Scientist: The target is a DUF4404 family protein from Acidimicrobiales, possibly just one domain of it. Its site is mostly helical, and an 87-residue minibinder lays four strands across it.

The target sequence is MHPSERVRFAVETARAVLEDRLDPGDAAAAMALQLDQVVPQLRSDRDSVTRSESESVATTLRLLGEQVNDHGSGLPDPSAHAEIARILGRMAQSLR

The starting binder is GYPNVEFKILEFEVNGLNIAQILMYSDDEAEKKAAFDDMVALVEERGIPFDSSVVSTERPDGTRQRVYIVELDAKYAEDVAETVRNA

Colleague: Every structure and every shift in binding here is a prediction, not a measurement. Each mutant carries one substitution in the template, meaning the best binder so far.

Scientist: Gain, loss or no change from N to Q at position 15?

Colleague: No real change is predicted. In a binder loop, N15 rests against the target's R8. The longer glutamine keeps that contact and adds a hydrogen bond to R8, without evident benefit. The starting binder remains the template.

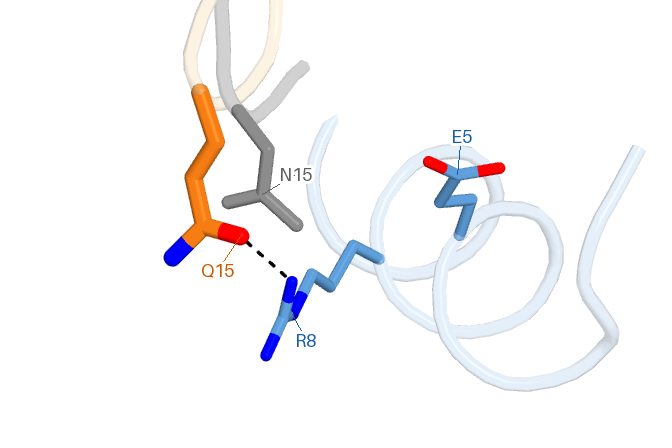
N to Q at position 15, with the old side chain gray, the new one orange, and target E5 and R8 blue. Dashes in these pictures mark polar contacts in a single prediction; some don't hold up in repeat predictions, and the text doesn't count them.

Scientist: Would L to N at position 17 strengthen the binder's grip?

Colleague: No, predicted binding stays roughly where it was. L17, on strand 2, lies against target E5, while asparagine finds no lasting partner. The binder's V14 and N15 pick up E5, which may compensate, although V14 lets go of target R8.

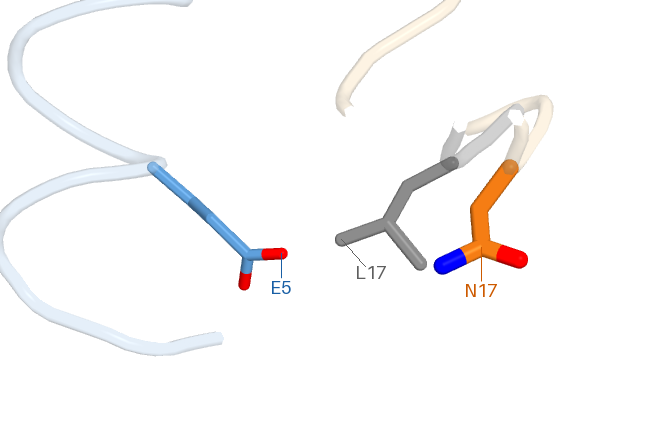
L to N at position 17, beside target E5.

Scientist: Can you tell me how binding shifts, if at all, with N to W at position 15?

Colleague: It shifts sharply downward in the prediction. Asparagine touches target R8, but the tryptophan mutant cannot be placed reliably, so its contacts are unknown. Since glutamine is tolerated, the large ring may simply not fit.

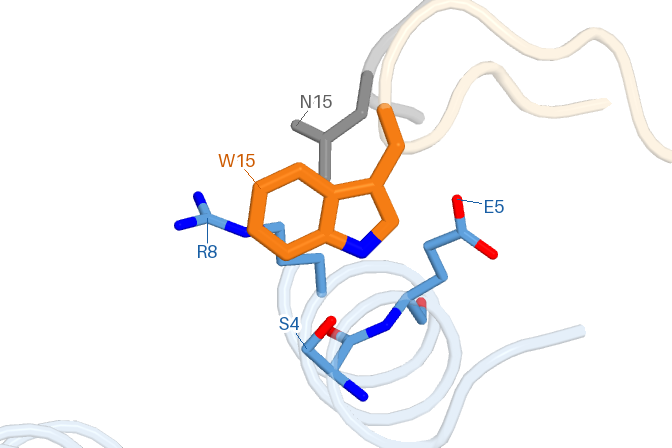
N to W at position 15, overlaid on the template's pose, with target S4, E5 and R8.

Scientist: Gain, loss or no change from E to P at position 58?

Colleague: A large predicted gain. The glutamate on strand 3 only grazes target S79, whereas proline settles against both S79 and E83, though binder L17 loses target E5. Proline may help by stiffening the backbone and removing a negative charge near E83. This mutant becomes the template.

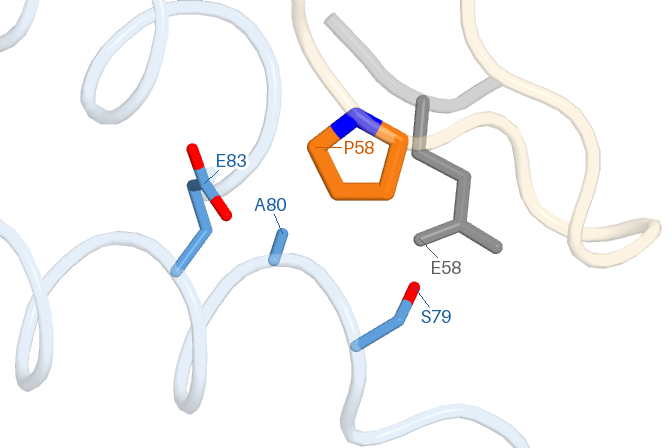
E to P at position 58, with target S79, A80 and E83.

Scientist: Would Y to L at position 25 tighten the hold on the target?

Colleague: No, it greatly weakens the modelled grip. Y25, on strand 2, hydrogen-bonds to target D26. Leucine is shorter, has no hydroxyl and makes no stable contact, so the missing bond is the likely cost.

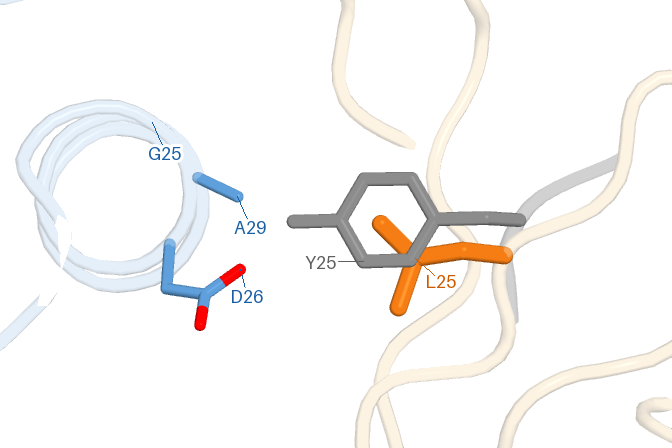
Y to L at position 25, with target G25, D26 and A29.

Scientist: How does binding shift, if at all, with V to F at position 14?

Colleague: It hardly shifts in the prediction. From strand 1, valine and phenylalanine both lie against target E5, R8 and F9. There seems to be room for the ring, but it reaches nothing new, and valine stays.

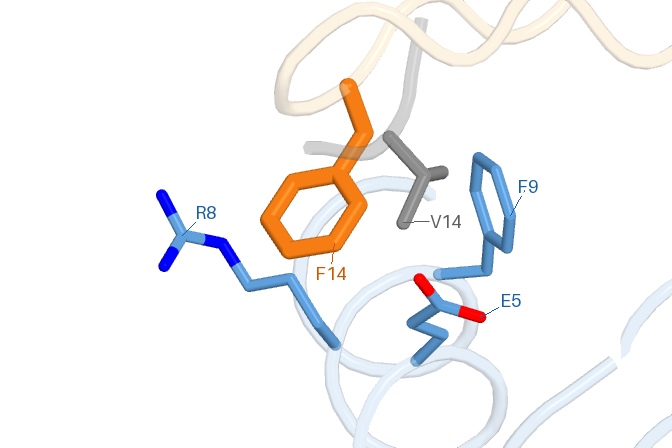
V to F at position 14, with target E5, R8 and F9.

Scientist: Gain, loss or no change from K to Q at position 8?

Colleague: A large predicted loss. K8, on strand 1, lies along target D26 and forms a salt bridge with it. The mutant has no dependable bound arrangement to inspect, but neutral glutamine cannot supply that charge pairing, which probably explains the drop.

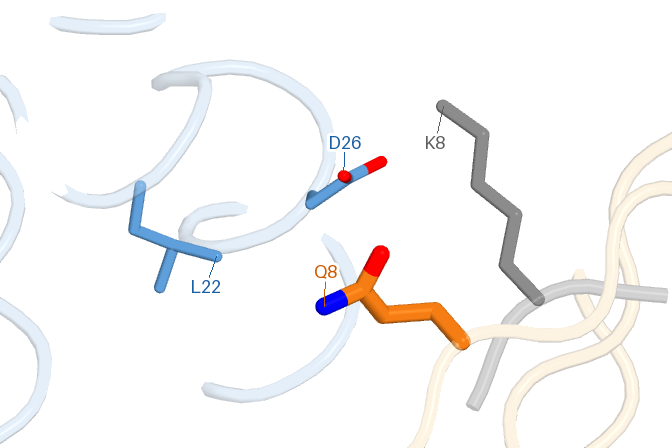
K to Q at position 8, with target L22 and D26.

Scientist: Would V to L at position 55 strengthen the grip?

Colleague: No, the computed grip is far weaker. V55, on strand 3, sits against target A29 and A32, while the leucine mutant's placement is uncertain. Those small alanines presumably let the helix come too close for a longer side chain.

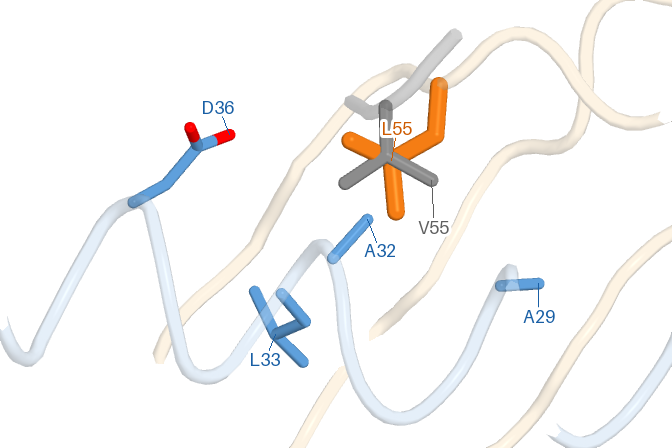
V to L at position 55, with target A29, A32, L33 and D36.

Scientist: Can you say how binding responds to E to L at position 71?

Colleague: It is predicted to fall steeply. E71, on strand 4, makes a salt bridge with target R6, hydrogen-bonds to Q34 and leans on L33. Leucine merely brushes target M1, L33 and Q34. New contacts from binder F12 and Q21 apparently cannot replace the polar links.

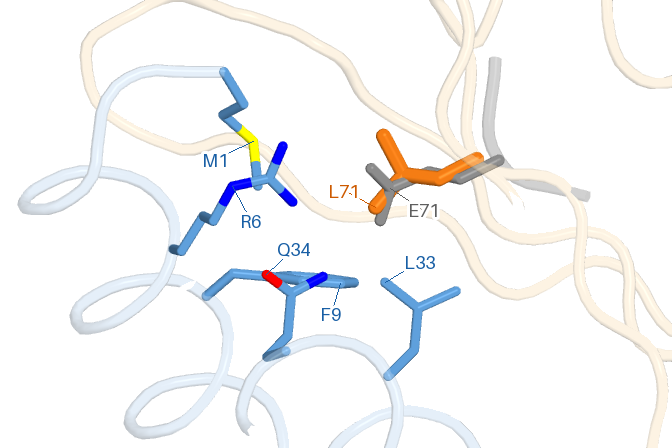
E to L at position 71, with target M1, R6, F9, L33 and Q34.

Scientist: Gain, loss or no change from R to Q at position 64?

Colleague: A predicted loss. R64, on strand 4, forms a salt bridge with target E83 while sitting near the target's positive R86. Glutamine holds on to neither, suggesting that the attraction is worth more than relief from the repulsion.

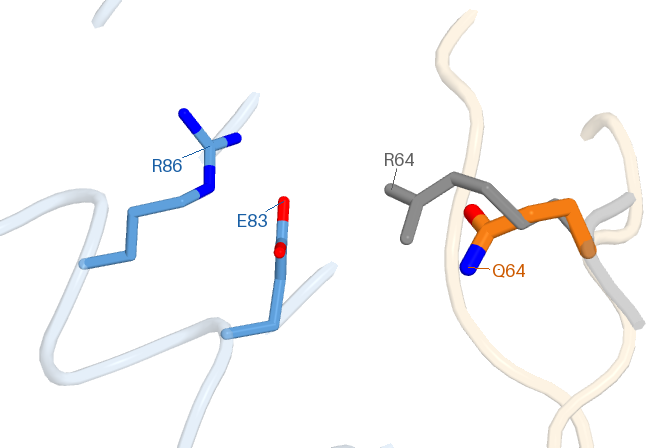
R to Q at position 64, with target E83 and R86.

Scientist: Would P to R at position 58 improve the hold?

Colleague: No, it is expected to weaken it greatly. Proline's fit against target S79 and E83 gives way to a glancing touch on S79, and binder S53 loses its hydrogen bond to target D36. With glutamate and arginine both well behind, proline's shape probably matters more than charge here.

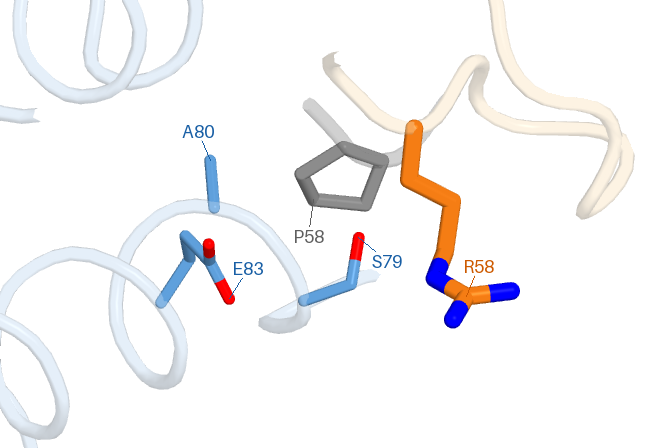
P to R at position 58, with target S79, A80 and E83.

Scientist: How does binding move, if at all, with S to L at position 52?

Colleague: It moves downward in the prediction. Either residue on strand 3 hydrogen-bonds through its backbone to target Q37, so the contacts do not explain the loss.

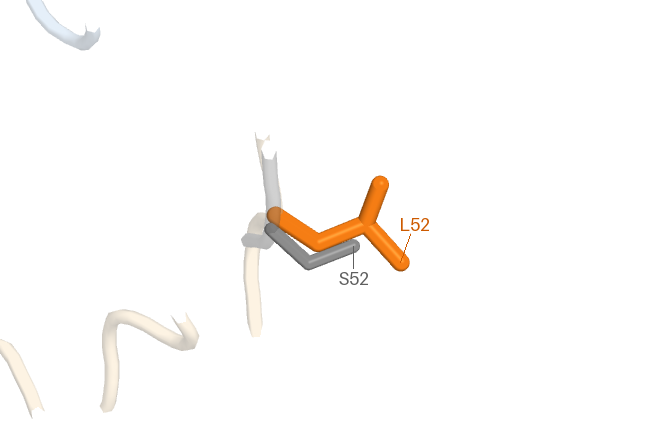
S to L at position 52 of the binder.

Scientist: Gain, loss or no change from E to R at position 71?

Colleague: A large computed loss. The salt bridge to target R6 and hydrogen bond to Q34 disappear, and arginine only skims target L33, Q34 and Q37. Binder V14 and I19 also come away from target F9. A positive charge near R6 may be unsettling that side of the interface.

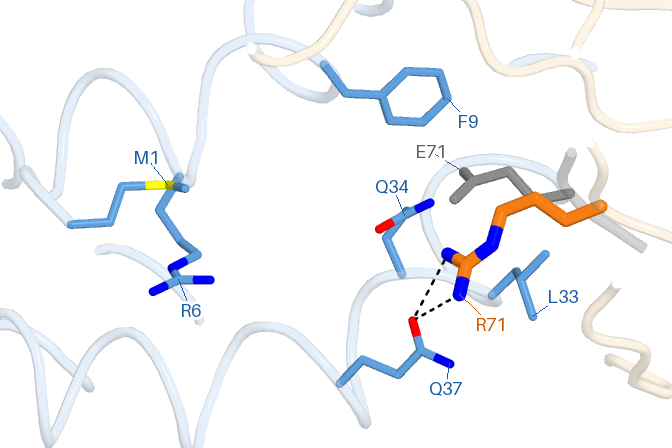
E to R at position 71, with target M1, R6, F9, L33, Q34 and Q37.

Scientist: Would V to A at position 55 strengthen binding?

Colleague: No, it weakens the predicted grip. Alanine keeps target A29 but no longer reaches A32. The penalty is milder than with leucine, and together the two suggest a space about the size of valine.

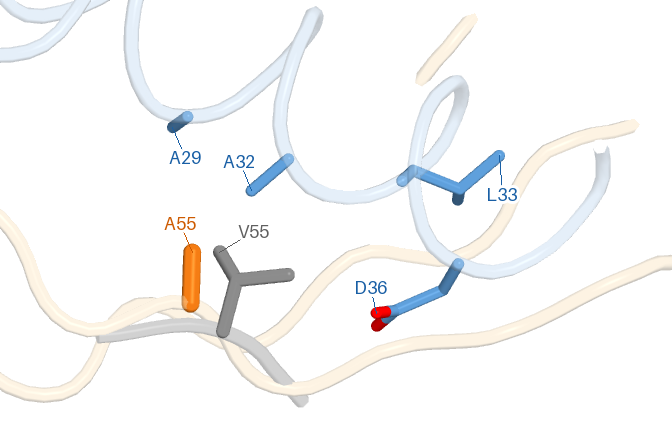
V to A at position 55, with target A29, A32, L33 and D36.

Scientist: Could you tell me whether binding shifts with F to I at position 12?

Colleague: It shifts upward in the prediction. On strand 1, isoleucine keeps phenylalanine's contacts with target F9 and T13 and trades L22 for E12. Binder L10 and Q21 gain contacts with target A30, though binder D51 loses target Q37. The smaller, branched side chain may let the sheet sit closer. This becomes the template, with P58 retained.

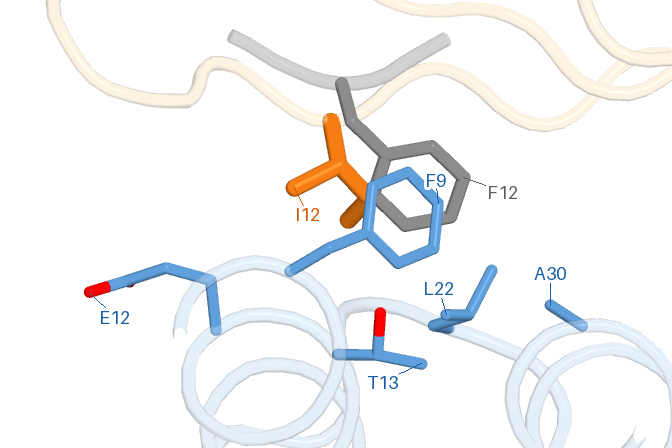
F to I at position 12, with target F9, E12, T13, L22 and A30.

Scientist: On this template, gain, loss or no change from E to R at position 71?

Colleague: Again a large predicted loss. The template's glutamate still engages target R6, L33 and Q34, and this time the mutant yields no trustworthy placement. Since leucine also fares badly, losing glutamate's interactions is probably costly even without added repulsion.

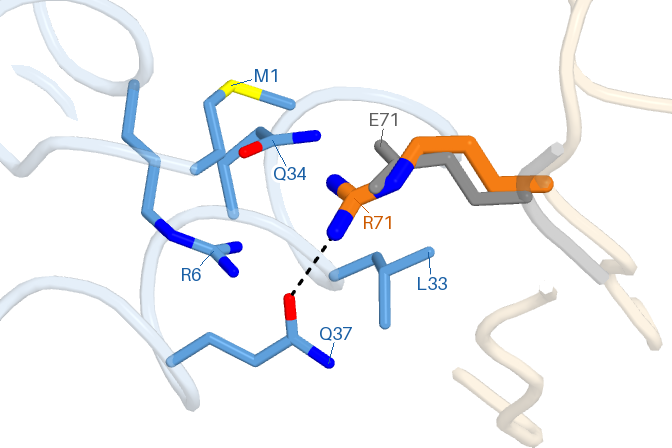
E to R at position 71, with target M1, R6, L33, Q34 and Q37.

Scientist: Would Q to N at position 21 firm up the grip?

Colleague: Yes, it strengthens modelled binding. On strand 2, the shorter asparagine still touches target A30 but gives up target F9 and the hydrogen bond to A30's backbone. Meanwhile, binder D51 and S52 regain contact with target Q37. The local contacts do not explain the gain, though better seating of strand 3 might. This mutant becomes the template.

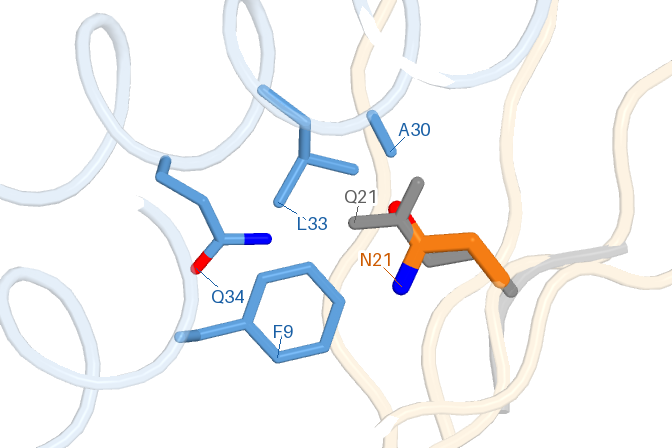
Q to N at position 21, with target F9, A30, L33 and Q34.

Scientist: How does binding shift, if at all, with I to V at position 12?

Colleague: It does not shift appreciably in the prediction. Valine keeps target F9 while dropping E12 and T13, so those two contacts seem dispensable. The template keeps isoleucine.

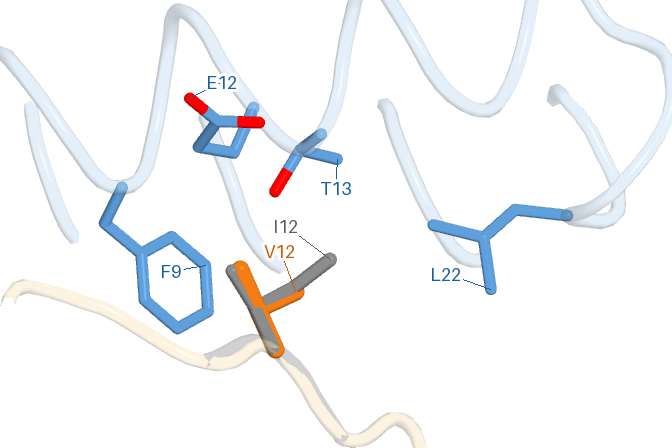
I to V at position 12, with target F9, E12, T13 and L22.

Scientist: Which design comes out best overall?

Colleague: The one combining E to P at position 58, F to I at position 12 and Q to N at position 21. It is predicted to bind far better than the start, with a confidently modelled interface.

Its sequence is GYPNVEFKILEIEVNGLNIANILMYSDDEAEKKAAFDDMVALVEERGIPFDSSVVSTPRPDGTRQRVYIVELDAKYAEDVAETVRNA

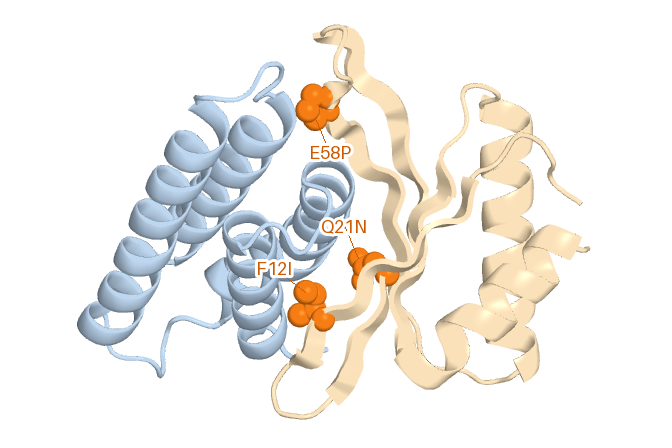
The whole final complex, with the target pale blue, the binder pale orange, and side chains that differ from the start as orange spheres.

Scientist: So what does this target want from a binder?

Colleague: The predictions favor specific polar partners around a closely fitted center. The binder's positive K8 and hydrogen-bonding Y25 hold target D26, its negative E71 meets target R6 and Q34, and its positive R64 pairs with target E83.

For packing, they favor compact binder side chains: valine at 55 against target A29 and A32, isoleucine or valine at 12 against target F9, asparagine at 21 against target A30, and proline at 58 against target S79 and E83. Binder L10, I19, V67 and I69 add hydrophobic contacts, though no mutant tests them, while positions 14 and 17 allow some latitude.

They argue against removing those polar partners, reversing the charge at 71, resizing the valine at 55, or placing a long charged residue at 58, tryptophan at 15 or leucine at 52.